Designing a minibinder against a bacterial CopZ zinc binding domain-containing protein

Target sequence: MSQCCVTSHTGASPTCPKNGKPTRPVGRNTVEGLIKPEIKADLLPQPYYYCNAPDCDTVYVSEGGDHLITKDMLTVRVGIKESEDPIPLCYCFEYERSDVQEDIRLKNNTEIETIIRQHVKAKECWCEEANPSGACCLGEVAKAIKLAKALKDQGLL

Starting binder sequence: QKIYEYSLYYNYLEEDYAYDDIYEVYMKYMSEDDDFMLSQIDYTFKNNIVTFKYKGDIYIIYLLKQ

Modelled complex:
């Protein structure tokens, strides 16, 4: 019996049980690839969803809401849920939030976005396996650059 | 000045995904433009519509529920 039918995202995304915010679909391969080996046996034959709330420890929620995977159950840090360095920003190319902030502090500019985009266009990216969200990091990179520039403008960087 | 209109379909709509929505449109429809820098895009979000200007043109993304 194929697992693909029971793990397919066919309905509305649930809300996160811990905070009530919407979640987004995440691929089974992402979840299986990033959770600790001892957690894999607990996975349900259900679609999983990504919780992006920064002040919530929950990373993944099963469709039925009866299995929650928290950030301490992953083999990587979940950057949007961390307040202390190292804060991962791009998993494929190992950029951290501090890399962006240092570029902006020293040069008021950064090449990191351009470099990542060039790799993505060259199909040298494996975001579905490396990023806990299962998505491209460039949206988060853009946010980090804007934040770093705002902090520098305020004298805080 | 040109106006470009796109539709994206989601189960839930929120603003904190706007850069991801803009990036999806870029990759699908604008990826030949090597000058495009997502971090330099200022967007507005209102009534589930993401709007931004780029190189003198207007881009409108309608976020629609499935």
């Amino acid at each position: 019996m194929s697992q693909c039918c029971v793990t397919s995202h066919t309905g509305a995304s649930p809300t996160c049980p811990k905070n009530g915010k919407p979640t987004r679909p995440v691929g089974r391969n992402t979840v299986e690839g990033l959770i600790k080996p001892e957690i894999k046996a607990d996975l349900l034959p259900q679609p999983y969803y990504y919780c992006n709330a920064p002040d919530c420890d929950t990373v993944y929620v099963s469709e039925g809401g009866d299995h929650l995977i928290t950030k301490d159950m992953l083999t990587v840090r979940v950057g949007i849920k961390e307040s202390e360095d190292p804060i991962p920003l791009c998993y494929c190319f190992e950029y951290e939030r501090s890399d962006v902030q240092e570029d902006i502090r020293l040069k008021n500019n950064t090449e990191i976005e351009t470099i990542i985009r060039q790799h993505v266009k060259a199909k040298e990216c494996w975001c579905e396996e490396a990023n806990p969200s299962g998505a491209c990091c460039l949206g988060e990179v853009a946010k980090a650059i804007k934040l770093a520039k705002a902090l520098k403008d305020q004298g805080l960087l | 000045q040109k106006i470009y209109e796109y539709s994206l379909y989601y189960n839930y709509l929120e603003e904190d995904y706007a850069y991801d929505d803009i990036y999806e449109v870029y990759m699908k429809y604008m990826s030949e433009d090597d000058d495009f820098m997502l971090s330099q895009i200022d967007y507005t979000f209102k009534n589930n519509i993401v709007t931004f200007k780029y190189k003198g043109d207007i881009y409108i993304i309608y976020l629609l529920k499935q």

The site on this CopZ zinc binding domain-containing protein had two parts. Its helices presented Glu113, the basic Arg117, Lys121, Lys143 and Lys146, and the nonpolar Leu138, Ala142 and Ile145. Its loops contributed Gly11 to Ser13, Lys21 to Pro25, and Asn52. All structures and binding effects described here were computed, not measured. Each mutant of the 66-residue binder was compared with the baseline, the best design up to that point.

The first mutant changed tyrosine 26 to arginine and isoleucine 41 to alanine. Tyr26, in the binder's first helix, lay against target Arg117 and Lys121 and hydrogen-bonded to the lysine, while loop residue Ile41 grazed target Lys146. Predicted affinity was far lower, and the pair was dropped. No reliable bound arrangement emerged. An arginine facing basic residues was probably repelled, although its effect was not isolated.

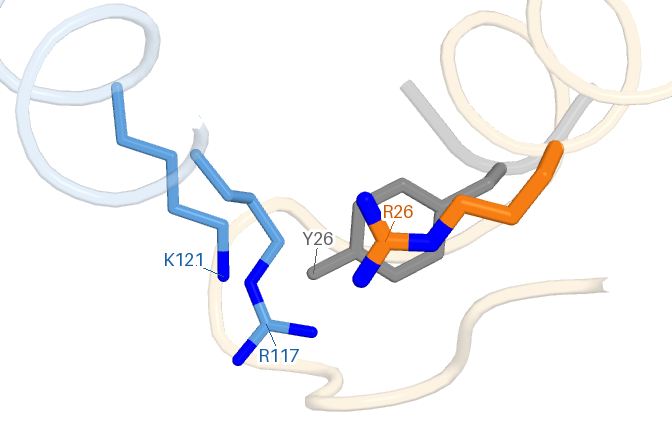
Tyrosine 26 to arginine, overlaid on the earlier pose, with the old side chain gray, the new one orange, and target Arg117 and Lys121 blue. Dashes in these pictures mark polar contacts in a single prediction; the text goes by what most predictions agree on, which may be fewer bonds.

Next came glutamate 32 to aspartate and methionine 37 to leucine, both at loop positions. Glu32 had no lasting target contact, and Met37 rested on target Glu113. The pair was predicted to strengthen binding and entered the baseline. Asp32 stayed free, Leu37 still met Glu113, and binder Tyr19 gained contact with target Gly139 and Ala142. The helix may have seated better, but neither mutation could be credited alone.

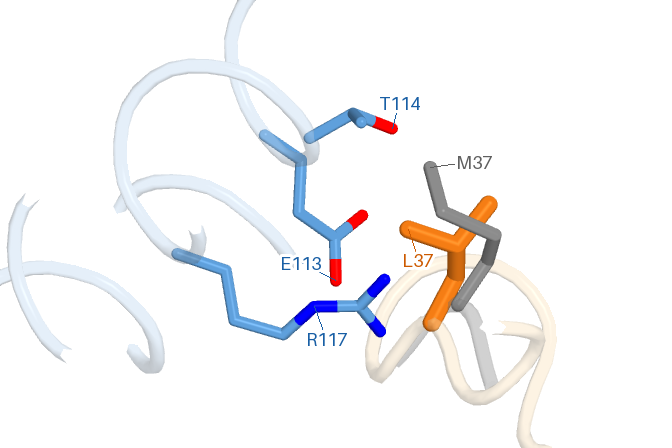
Methionine 37 to leucine, with target Glu113, Thr114 and Arg117.

Aspartate 16 to alanine was paired with aspartate 35 to asparagine. Loop residue Asp16 formed a salt bridge with target Lys21 and a backbone hydrogen bond to target Lys143, whereas Asp35 only brushed target Arg117. Predicted affinity decreased sharply, and both were discarded. The mutant could not be placed with confidence, perhaps because it had lost negative charge that complemented this basic site.

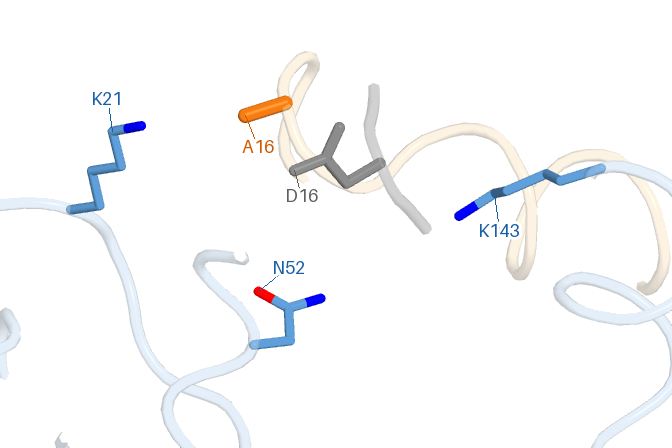
Aspartate 16 to alanine, with target Lys21, Asn52 and Lys143.

Aspartate 21 to isoleucine altered a position in the binder's first helix with no regular target partner. The mutant was superior by the score and became the baseline. Ile21 made no steady contact either, so contacts did not explain the gain. Isoleucine generally suits a helix better than aspartate, which may have helped.

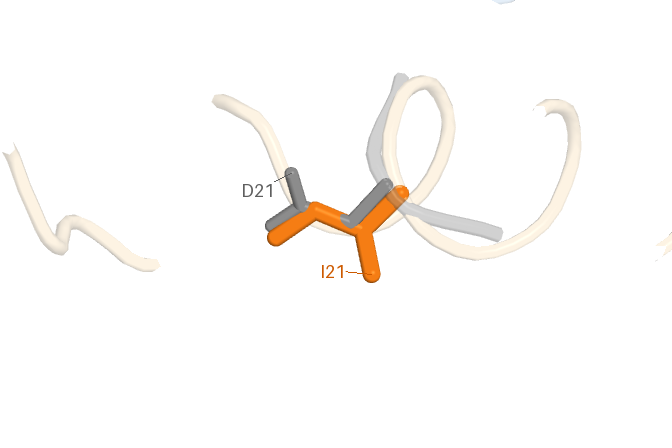
Aspartate 21 to isoleucine, with no target residue near enough to draw.

Tyrosine 12 to aspartate and glutamate 14 to phenylalanine followed. In this binder loop, Tyr12 lay on target Arg24 and Pro25, while Glu14 formed a salt bridge with target Lys21 and touched Pro22. Predicted affinity was about the same, so the baseline stood. Asp12 hydrogen-bonded to target Ser13, and Phe14 covered target Pro22, Thr23 and Arg24, possibly offsetting the lost interactions.

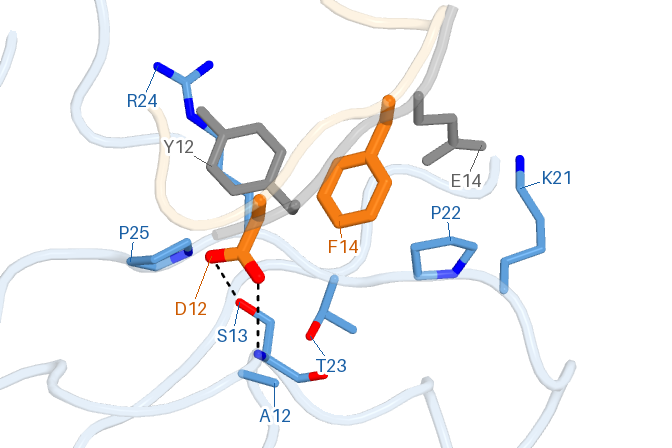
Tyrosine 12 to aspartate and glutamate 14 to phenylalanine, with target Ser13 and Lys21 through Pro25.

Serine 7 to isoleucine changed a residue in the binder's first strand that did not engage the target. It was predicted to be tolerated, without benefit, and was not kept. Ile7 likewise found no partner, which probably explained the indifference.

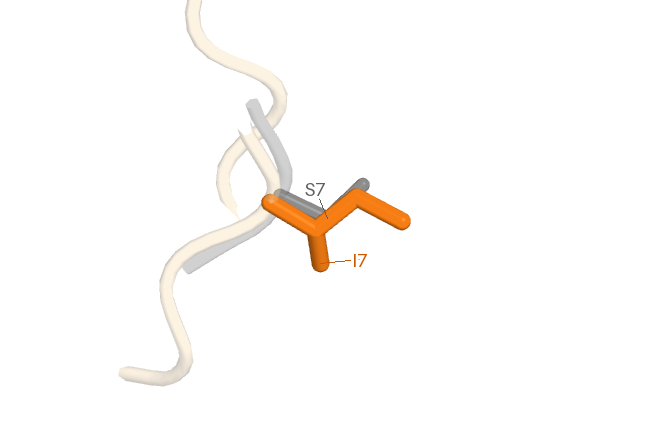
Serine 7 to isoleucine, with no target residue in drawing range.

Another mutant combined tyrosine 23 to phenylalanine with leucine 37 to arginine. Helical Tyr23 touched target Cys136 and Leu138, and Leu37 touched target Glu113. The result was level by the score and was set aside. Phe23 additionally reached target Arg117 and Val120, while Arg37 added target Thr114 but sat near the like-charged Arg117. Better packing and repulsion may have cancelled.

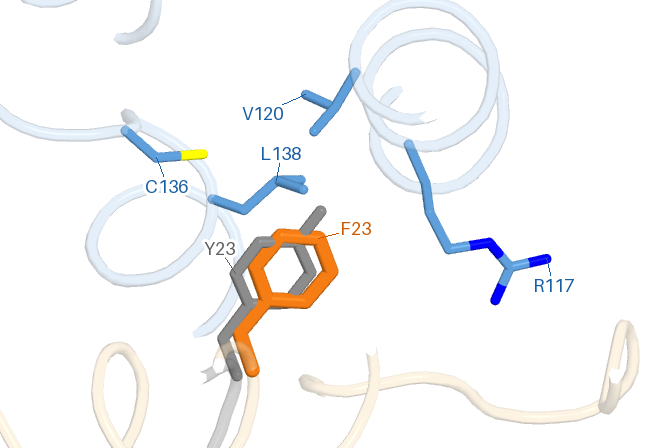
Tyrosine 23 to phenylalanine, with target Arg117, Val120, Cys136 and Leu138.

Glutamate 14 to tyrosine came with phenylalanine 36 to tryptophan. Glu14 engaged target Lys21 and Pro22, and the loop backbone at Phe36 hydrogen-bonded to target Arg117. The pair was predicted to weaken binding and was rejected. Trp36 kept its bond, but Tyr14 retained only Pro22, and binder Tyr17 lost its hydrogen bond to target Asn52. Since the Phe14 mutant had also lacked the salt bridge, that loss alone seemed an insufficient explanation.

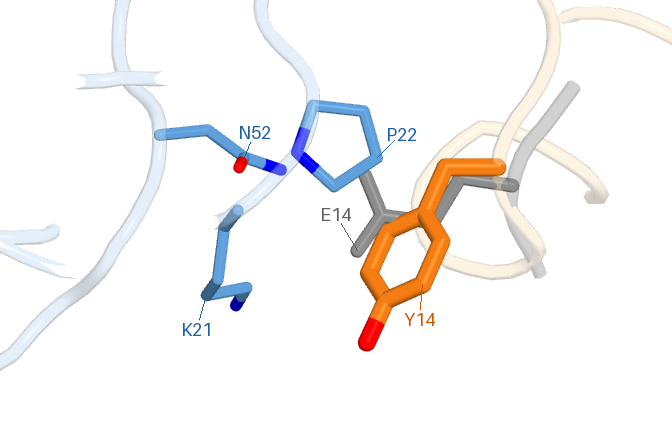
Glutamate 14 to tyrosine, with target Lys21, Pro22 and Asn52.

Aspartate 34 to leucine and phenylalanine 36 to tyrosine were then tried. Both original loop residues hydrogen-bonded through their backbones to target Arg117, and Asp34 formed a salt bridge with target Lys121. The mutations were predicted to be severely damaging and were abandoned. The binder shifted, leaving only glancing contacts at both positions. Binder Tyr26 and Ser31 lost their bonds to Lys121, and Asp16 its bridge to target Lys21, suggesting that this loop helped position the whole interface.

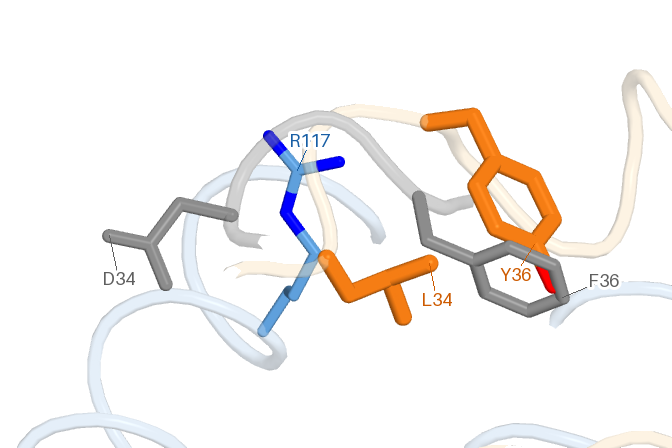
Aspartate 34 to leucine and phenylalanine 36 to tyrosine near target Arg117, with the old binder overlaid on the new pose.

Asparagine 11 to serine accompanied leucine 37 to tyrosine. Loop residue Asn11 shared a backbone hydrogen bond with target Ser13, and Leu37 leaned on target Glu113. Predicted affinity hardly moved, and neither was adopted. Ser11 added a further bond to Ser13 and contact with target Ala12, while Tyr37 bonded to target Thr114 and reached Arg117. Such hydrogen bonds may merely have replaced bonds to water.

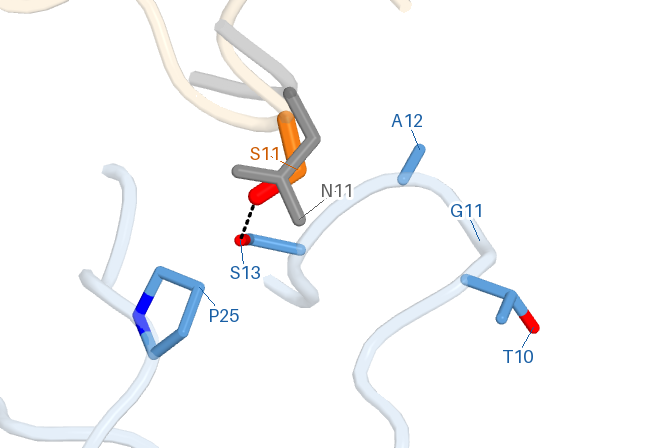
Asparagine 11 to serine, with target Gly11, Ala12 and Ser13.

Glutamate 14 to serine and leucine 37 to methionine replaced, respectively, the partner of target Lys21 and Pro22 and that of target Glu113. The pair was predicted to be neutral, leaving the baseline unchanged. Ser14 kept only Pro22, Met37 kept Glu113, and binder Leu38 gained target Ala142. Apparently neither this salt bridge nor leucine at position 37 was essential.

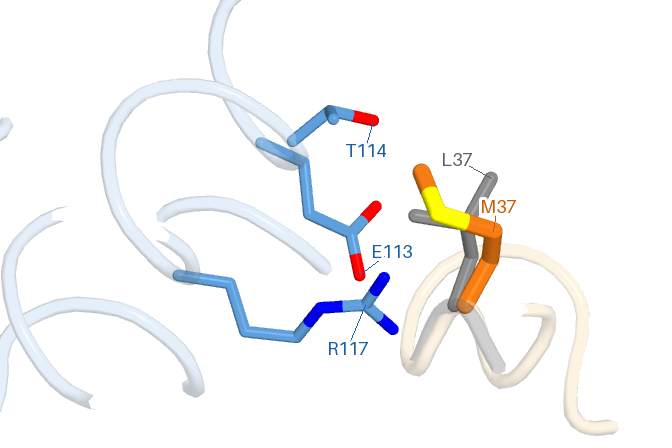
Leucine 37 to methionine, with target Glu113, Thr114 and Arg117.

Aspartate 20 to glutamate lengthened a helical side chain that formed a salt bridge with target Arg24. The mutant was comparable by the score and was not retained. Glu20 made the same bridge, so the extra length seemed unimportant.

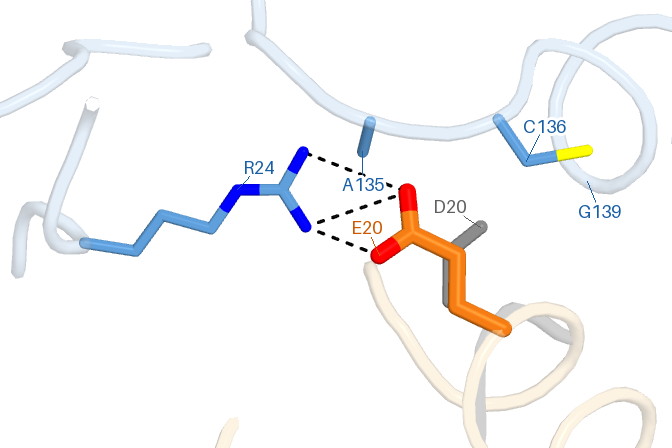
Aspartate 20 to glutamate, with target Arg24, Cys136 and Gly139.

Aspartate 20 to alanine was tested with leucine 38 to proline. Asp20 paired with target Arg24, while loop residue Leu38 touched target Leu138 and bonded through its backbone to target Glu113. Predicted affinity was similar, and the baseline held. Both new residues merely skimmed the target, proline having no backbone NH to donate. New hydrogen bonds from binder Tyr23 to Glu113 and binder Tyr26 to target Arg117 may have compensated.

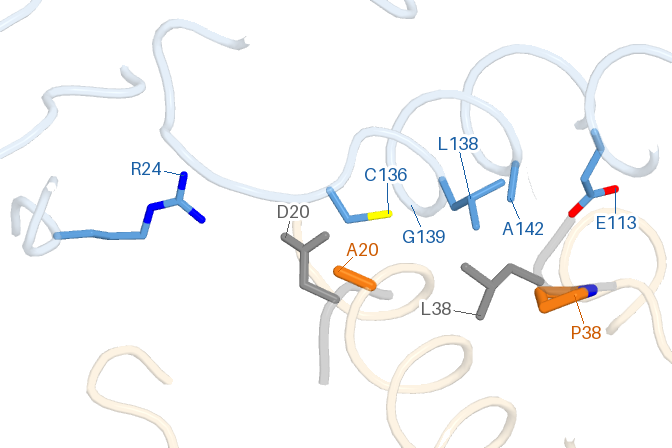
Leucine 38 to proline and aspartate 20 to alanine, with target Arg24, Glu113 and Leu138.

Leucine 13 to isoleucine and glutamate 14 to asparagine changed neighboring loop residues. Leu13 had no persistent target contact, while Glu14 met target Lys21 and Pro22. Predicted affinity increased, and both joined the baseline. Ile13 only grazed Pro22, but Asn14 hydrogen-bonded to its backbone and to target Asn52. Binder Asn11 gained target Gly11 and Ala12, although Tyr17, Asp20 and Tyr23 gave up interactions. A short amide that both donates and accepts hydrogen bonds plausibly suited these target loops, but Ile13 may also have contributed.

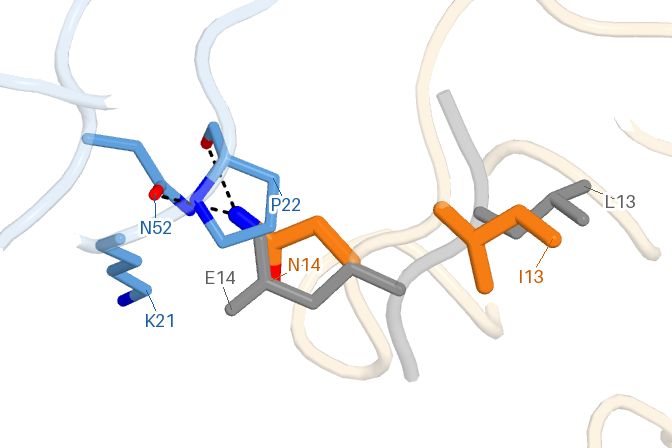
Glutamate 14 to asparagine and leucine 13 to isoleucine, with target Lys21, Pro22 and Asn52.

Asparagine 14 to tyrosine was combined with valine 50 to isoleucine. Asn14 bonded to target Pro22 and Asn52, and Val50, in the binder's third strand, had no stable target partner. The mutant was inferior by the score and was dropped. Ile50 remained uninvolved, Tyr14 simply rested on Pro22, and binder Asn11, Tyr12 and Asp16 lost interactions. Tyrosine may have fitted this loop poorly, though it was never tested alone.

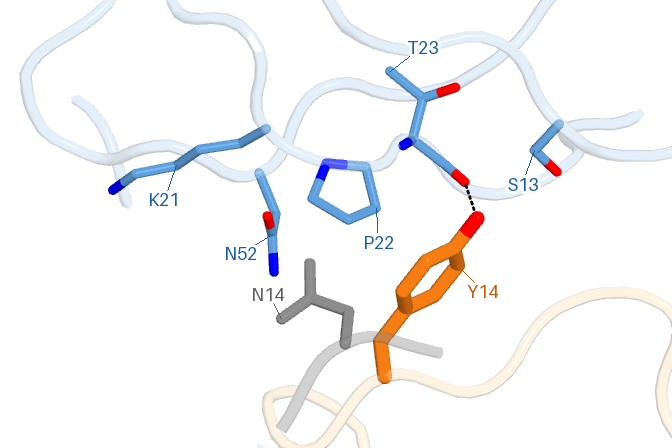
Asparagine 14 to tyrosine, with target Lys21, Pro22, Thr23 and Asn52.

Aspartate 34 to lysine came with leucine 37 to arginine. Asp34 held target Arg117 and Lys121, and Leu37 touched target Glu113. Predicted affinity was lower, so neither was kept. Lys34 preserved the backbone bond to Arg117 but faced Lys121 with like charge, while Arg37 bonded to target Thr114 close to Arg117. Because Arg37 had appeared in a neutral mutant, the charge reversal was the likelier cause.

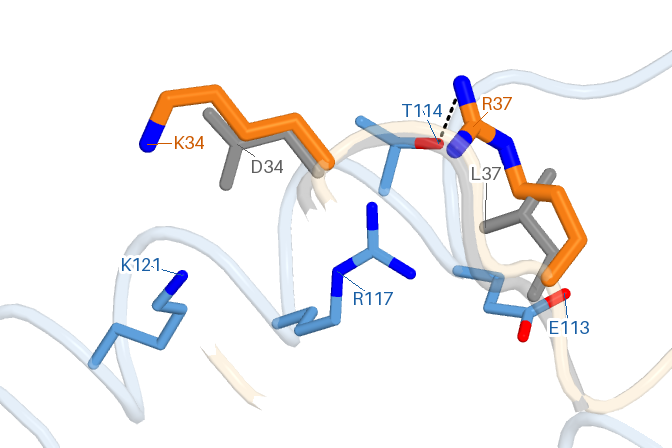
Leucine 37 to arginine and aspartate 34 to lysine, with target Glu113, Thr114, Arg117 and Lys121.

The best design carried leucine 13 to isoleucine, glutamate 14 to asparagine, aspartate 21 to isoleucine, glutamate 32 to aspartate and methionine 37 to leucine. Its predicted affinity was far higher than that of the start, and its interface was modelled with confidence.

Final binder sequence: QKIYEYSLYYNYINEDYAYDIIYEVYMKYMSDDDDFLLSQIDYTFKNNIVTFKYKGDIYIIYLLKQ

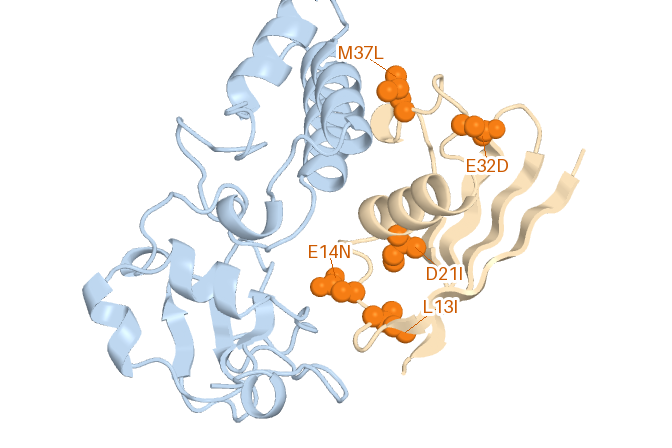
The final complex, with the target pale blue, the binder pale orange, and side chains that differ from the start as orange spheres.

The predictions favored a binder that met the target's lysines with acids, notably Asp16 at target Lys21 and Asp34 at target Lys121. Aromatic binder residues at 19, 23 and 26 covered the target's helices, and Asn14, alongside Ile13, offered a small hydrogen-bonding side chain to its loops. Binder Ser39 and Asp42 engaged target Lys146 but were never varied, while backbone bonds from positions 31 to 41 suggested that loop shape mattered. Binder positions 20 and 37 were permissive, and position 21 preferred isoleucine to aspartate. Judging from paired mutations, the changes to avoid were positive charge at 26 or 34, loss of the acid at 34 or of those at 16 and 35 together, and tyrosine at 14.